The target was thiamine diphosphokinase from Anaerococcus: MRWIMKKCYIFAGGEFDGFFDQVKEGDYIIGADKGYTYIEKIGLRPHIIIGDFDSAKKPDFENKIVLKPEKDETDLYAAINIGIKKGYKKIIVYGALGGRISHTIANIKILEDFKKKGIDIELKNKNQRLFVIDKNFIEKNK

The starting binder was this nanobody, numbered sequentially along its chain: QVQLQESGGGLVQAGGSLRLSCAASGNTDSIDRMGWYRQAPGKEREFVAAIWSDGYINYADSVKGRFTISRDNAKNTVYLQMNSLKPEDTAVYYCASGYLRYWGQGTQVTVSS

This is the structural model for those sequences.
Amino acid sequence: MRWIMKKCYIFAGGEFDGFFDQVKEGDYIIGADKGYTYIEKIGLRPHIIIGDFDSAKKPDFENKIVLKPEKDETDLYAAINIGIKKGYKKIIVYGALGGRISHTIANIKILEDFKKKGIDIELKNKNQRLFVIDKNFIEKNK
Amino acid sequence: QVQLQESGGGLVQAGGSLRLSCAASGNTDSIDRMGWYRQAPGKEREFVAAIWSDGYINYADSVKGRFTISRDNAKNTVYLQMNSLKPEDTAVYYCASGYLRYWGQGTQVTVSS
Repeated sequence: MRWIMKKCYIFAGGEFDGFFDQVKEGDYIIGADKGYTYIEKIGLRPHIIIGDFDSAKKPDFENKIVLKPEKDETDLYAAINIGIKKGYKKIIVYGALGGRISHTIANIKILEDFKKKGIDIELKNKNQRLFVIDKNFIEKNK
Repeated sequence: QVQLQESGGGLVQAGGSLRLSCAASGNTDSIDRMGWYRQAPGKEREFVAAIWSDGYINYADSVKGRFTISRDNAKNTVYLQMNSLKPEDTAVYYCASGYLRYWGQGTQVTVSS
């Protein structure tokens, strides 16, 4: 059997138009902000959820991390760090595309920062995939 | 690998009940989660209910209070008790395991008004 890299899936609180991957044993599932509801909607279970959750919308889920409301760190950035701390080097994010362009630009910066640290992050929806590639990697694939 | 076989579908009057079964066979040692999905004609497949080996259960909002999922770990079988059925519940019902990797062939549920 060929070695298959284990993945961390993050469901962020932006627009969600479906799930197009196959979760396998050993993969990790994180819900960021209302993104945990997308996990439940497709019939999966988050391993952990994170956000500043409204008390009226507070999820009944024991393994959660509540962020401080005034924090500059996005729920997505915090979720990525959890995935890294759990040992994942391949992270796939749903619910982070299709919003305002200012949010997309901020997410690109996050991808660049983590790529420098050896973390491969892909933002994904039905029609789009966004990731940063190493220039040397591209040249070798040609 | 894992093979899934659904049974228990059929034709029922609105307000009636059906019980679906899904038996897993093959390499079942790694099965933690089993779930039910359904697809009505012309619609996308949608989540119905799922149960994990530790007893955690999740239901779609549209079926809460009417459907009950249960599991017999010794038989690697999951059950879906469907009560108070509505015409809107008409669909092919699929069993899924290995998260969303393994799927059964489906069983037809038809609810007449």

Nothing here was measured; every structure and every effect on binding was computed.

## Variant 1: position 56

Applied to this binder, Tyr56Gln was predicted to be highly detrimental to binding. In the starting design, our first baseline, this CDR2 tyrosine lay against target Arg45. The variant could not be placed reliably, so we could only infer that glutamine lacked the broad face an aromatic ring offers arginine.

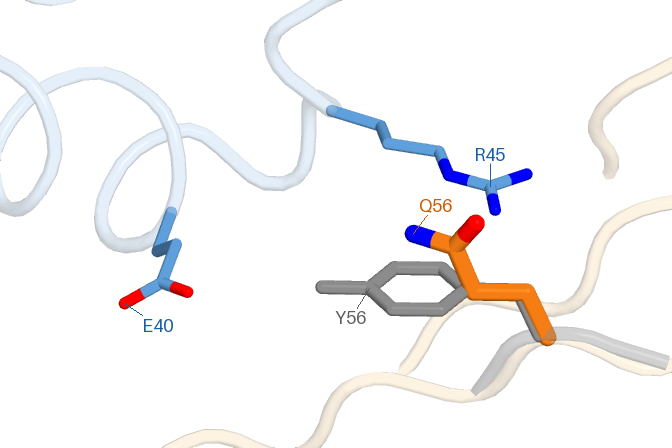
Tyr56Gln laid onto the earlier pose, with the old side chain gray, the new one orange, and target Glu40 and Arg45 blue. These views use one predicted model apiece and draw its polar contacts as dashes; some don't hold up in repeat predictions, and the text doesn't count them.

## Variant 2: positions 56 and 101

When Tyr56Asn/Arg101Ser was modeled, the complex was destabilized relative to the baseline. Binder Arg101, in CDR3, had no stable partner, so suspicion fell on losing the ring beside target Arg45. However, the replacements came together, and the resulting pose was uncertain.

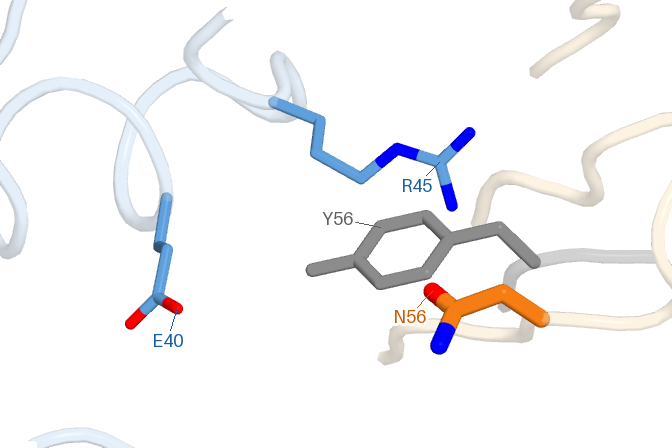
Tyr56Asn, with target Glu40 and Arg45.

## Variant 3: positions 33, 56 and 99

For Arg33Gln/Tyr56Asn/Tyr99Lys, predicted binding was lower than the baseline's. In CDR1, Arg33 had hydrogen-bonded to the backbone of target Gly43, which glutamine only grazed. Binder Asn56 likewise scarcely reached target Arg45.

In CDR3, Lys99 kept tyrosine's contact with target Val23, added Leu44 and hydrogen-bonded to His47. Binder Asp32 gained a salt bridge to target Arg45, and binder Trp52 met target Gly43. Apparently these gains did not cover the losses.

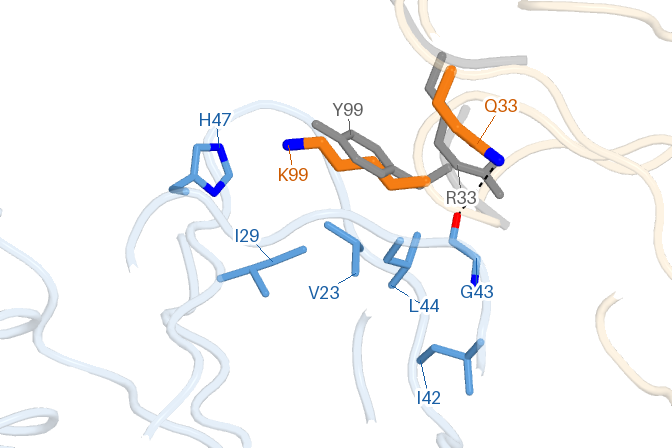
Tyr99Lys and Arg33Gln, with target Val23, Gly43, Leu44 and His47.

## Variant 4: position 30

Against the baseline, Ser30Asn came out better in the prediction and was carried forward. Both small polar side chains at this CDR1 position merely brushed target Glu25, so local contacts did not explain the gain. Binder Arg101 now rested on target Lys24, suggesting an indirect effect.

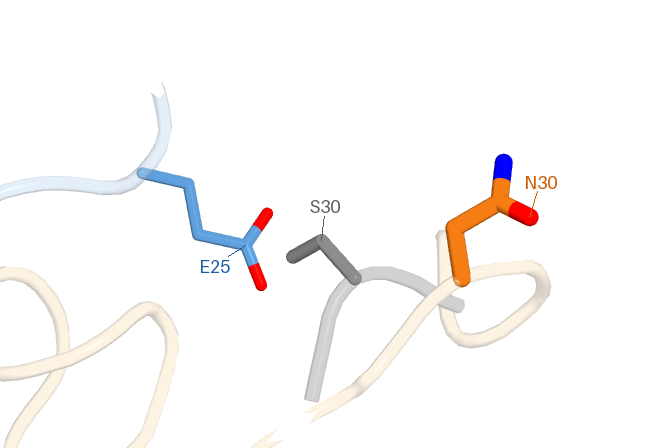
Ser30Asn, with target Glu25.

## Variant 5: positions 50, 54 and 101

Applied to the new baseline, Ala50Tyr/Asp54Tyr/Arg101His was predicted to harm binding severely. In CDR2, it removed Asp54's salt bridge to target Arg45 and put a large ring where Ala50 had just reached target Gly43. It also removed the arginine lying on target Lys24. Lost charge pairing or crowding were plausible causes, but no dependable pose emerged.

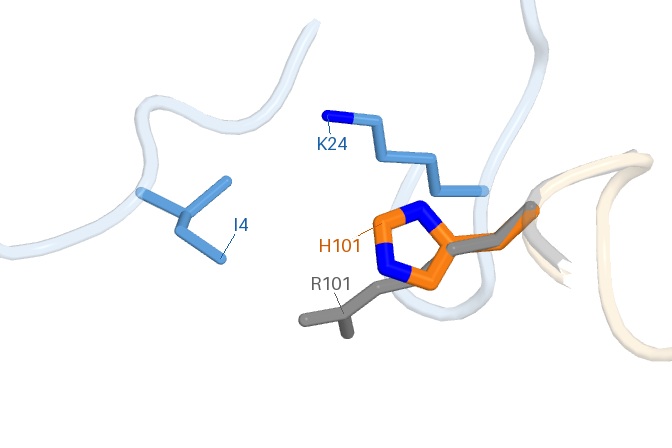
Arg101His laid onto the earlier pose, with target Ile4 and Lys24.

## Variant 6: positions 56 and 99

When Tyr56Trp/Tyr99Asn was modeled, the complex was strongly destabilized, and the baseline stood. Tryptophan preserved the packing on target Arg45. Binder Tyr99, however, had by now spread across target Val23, Lys24, Glu25 and Ile29, whereas the smaller asparagine met Val23 and Leu44. Binder Arg101 also left target Lys24. That reduced CDR3 coverage may have contributed.

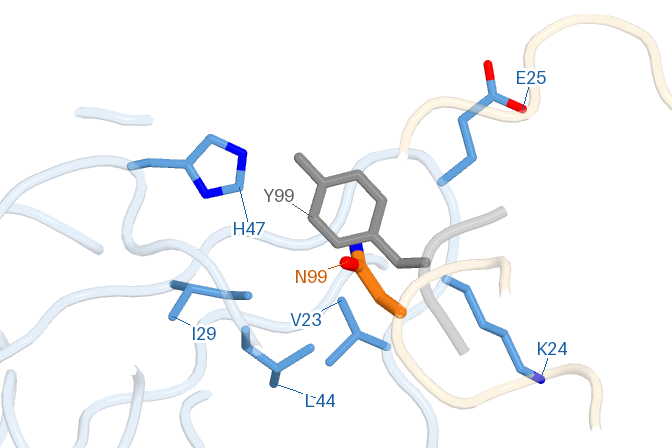
Tyr99Asn, with target Val23, Lys24, Glu25, Ile29 and Leu44.

## Variant 7: positions 33, 98 and 99

For Arg33Tyr/Gly98Arg/Tyr99Trp, expected binding was far lower. In the baseline, binder Arg33 bonded to target Gly43 and leaned on Leu44, while binder Gly98 skimmed the Val23 to Glu25 stretch of the target that its neighbor Tyr99 covered. The bulkier residues may not have fitted against these loops, though the model settled on no clear arrangement.

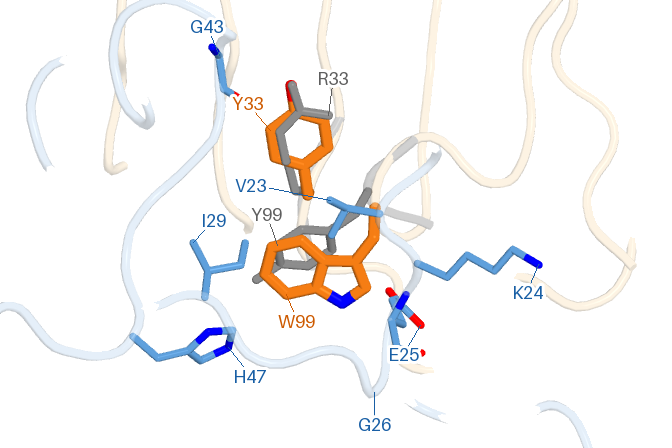
Tyr99Trp and Arg33Tyr laid onto the earlier pose, with target Val23, Lys24, Glu25 and Gly43.

## Variant 8: positions 33 and 50

Compared with the baseline, Arg33Thr/Ala50His was computed to be much worse. Threonine lacked the reach that had taken arginine to target Gly43 and Leu44, and histidine added bulk near Gly43. The pose was unreliable, and although both variants enlarging binder Ala50 fared badly, neither isolated that change.

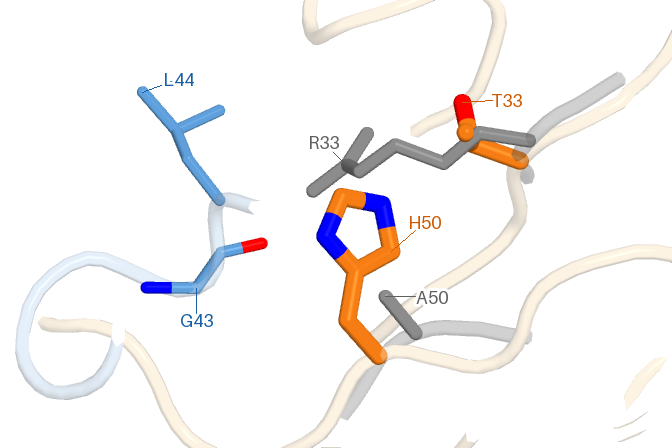
Arg33Thr and Ala50His, with target Gly43 and Leu44.

## Variant 9: positions 33, 56 and 99

Applied to the baseline, Arg33Asn/Tyr56Trp/Tyr99Asn was predicted to benefit binding, and all three replacements were kept. Binder Asn33 gave up arginine's contacts with target Gly43 and Leu44 and found no lasting partner. Binder Trp56 spanned target Arg45 and Phe61, while Asn99 traded tyrosine's wider footprint for target Val23 and Leu44.

Recall variant 6, which differed only in retaining Arg33. In this background, then, Arg33Asn turned a large loss into a gain. Perhaps removing the long, charged side chain let the other residues settle better.

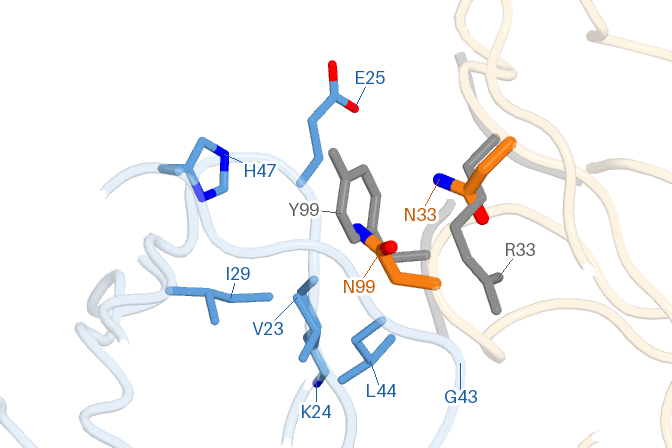
Tyr99Asn and Arg33Asn, with target Val23, Lys24, Gly43 and Leu44.

## Variant 10: position 52

When Trp52Asn was modeled on this new baseline, the complex was greatly destabilized. The CDR2 tryptophan had covered target Leu44 and Arg45, and without it the binder had no convincing placement. A small amide probably could not replace the broad ring against leucine and arginine's hydrocarbon stem.

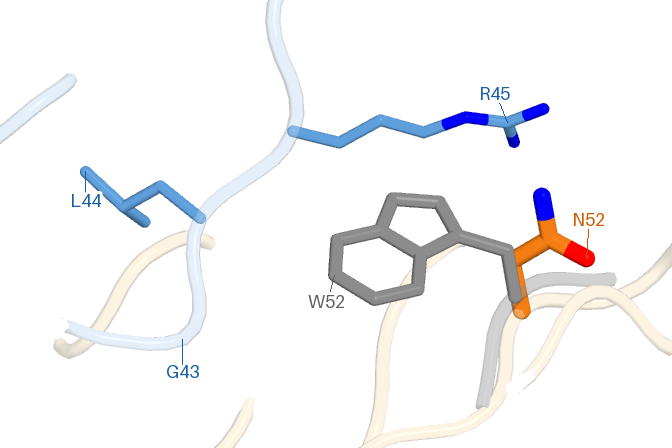
Trp52Asn laid onto the earlier pose, with target Gly43, Leu44 and Arg45.

## Variant 11: positions 54 and 101

For Asp54Leu/Arg101Leu, predicted binding fell far below the baseline's. Binder Asp54 had paired with target Arg45, and binder Arg101 had come to lie on target Gln22. Leucine could not supply the salt bridge, a likely cause, but the pose was unresolved and, as in variant 5, both positions changed together.

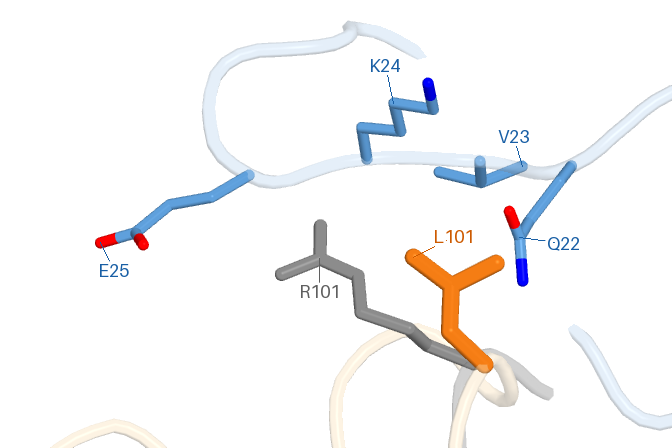
Arg101Leu laid onto the earlier pose, with target Gln22, Val23, Lys24 and Glu25.

## Variant 12: position 99

Set against the baseline, Asn99Asp was roughly equivalent in the prediction and was not adopted. Aspartate, nearly the same shape, kept the contacts with target Val23 and Leu44 and added a backbone hydrogen bond to Gln22. Fit seemed to matter more here than charge.

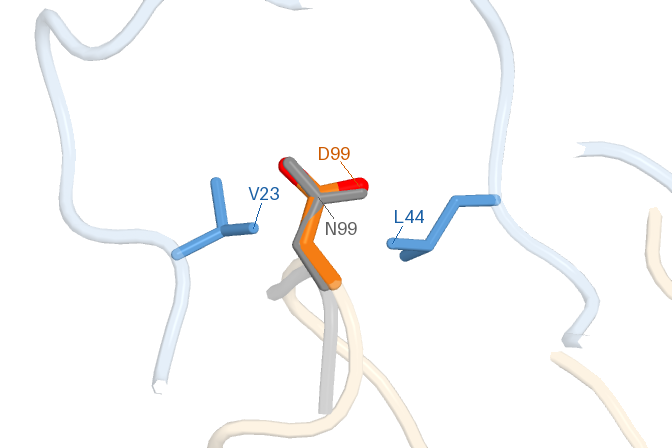
Asn99Asp, with target Val23 and Leu44.

## Variant 13: positions 58 and 99

Applied to the baseline, Asn58Arg/Asn99Ile was predicted to be very damaging to binding. In CDR2, Asn58's hydrogen bond to the backbone of target Glu40 gave way to a salt bridge with Glu40 and a bond to the backbone of target Asp60. Binder Ile99 kept target Val23 and gained a backbone bond to Gln22, but lost Leu44. The attractive new contacts left so large a decline poorly explained.

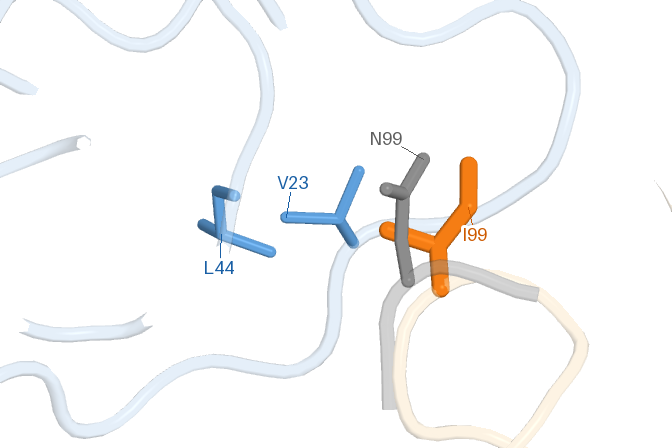
Asn99Ile, with target Val23 and Leu44.

## Variant 14: position 99

When Asn99Ser was modeled, the complex was less stable than the baseline. Serine hardly reached target Val23 and Leu44, where asparagine had sat snugly. It was still polar, but probably too short.

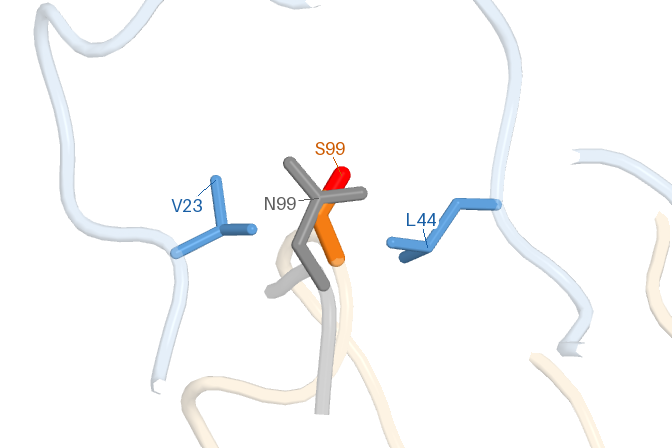
Asn99Ser, with target Val23 and Leu44.

## Variant 15: positions 98 and 100

For Gly98Asn/Leu100Lys, predicted binding was higher, and both CDR3 replacements joined the baseline. Binder Asn98 lightly touched target Gln22 as well as Val23, which glycine had already grazed. Binder Lys100 exchanged leucine's packing on target Leu44 for a hydrogen bond to the backbone of Ile42. Meanwhile, framework Tyr37 moved its bond from the backbone of target Ile42 to that of Gly43. Lysine's amine may have suited an exposed carbonyl at the helix end, though neither replacement was tried alone.

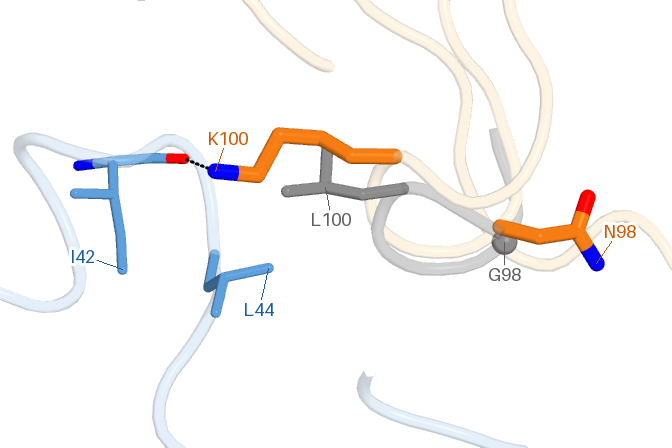
Leu100Lys and Gly98Asn, with target Ile42 and Leu44.

## What the predictions favored

The best design carried Ser30Asn/Arg33Asn/Tyr56Trp/Gly98Asn/Tyr99Asn/Leu100Lys. It was predicted to bind far better than the start, with moderate confidence in its interface.

Its sequence was: QVQLQESGGGLVQAGGSLRLSCAASGNTDNIDNMGWYRQAPGKEREFVAAIWSDGWINYADSVKGRFTISRDNAKNTVYLQMNSLKPEDTAVYYCASNNKRYWGQGTQVTVSS

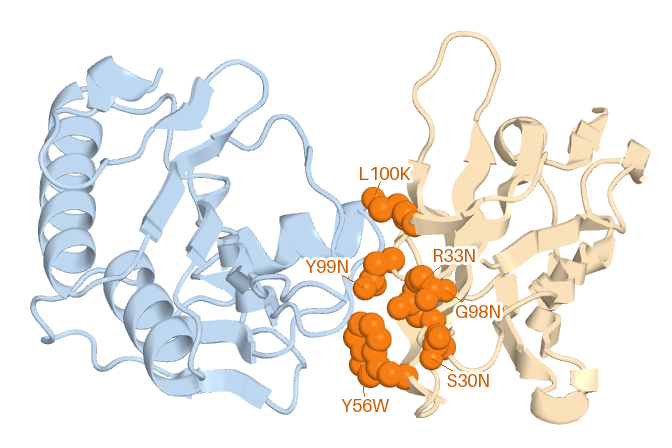
The whole final complex, with the target pale blue, the binder pale orange, and side chains that differ from the start as orange spheres.

So what did this target want? The predictions favored aromatic surface and a negative charge around target Arg45: binder Trp52, which also covered target Leu44, a ring at 56, and Asp54 for the salt bridge. Along target Glu40 to Gly43, they favored backbone hydrogen bonds from binder Asn58, Lys100 and Tyr37, with framework Phe47 lying across target Lys41 to Gly43. Once binder position 33 was asparagine, asparagine or aspartate at 99 suited target Val23 and Leu44.

The predictions disfavored shrinking binder Trp52 or Asn99. Less certainly, because those replacements came in combinations, they also argued against small amides at 56, bulk at 50, arginine at 58 and losing the acid at 54.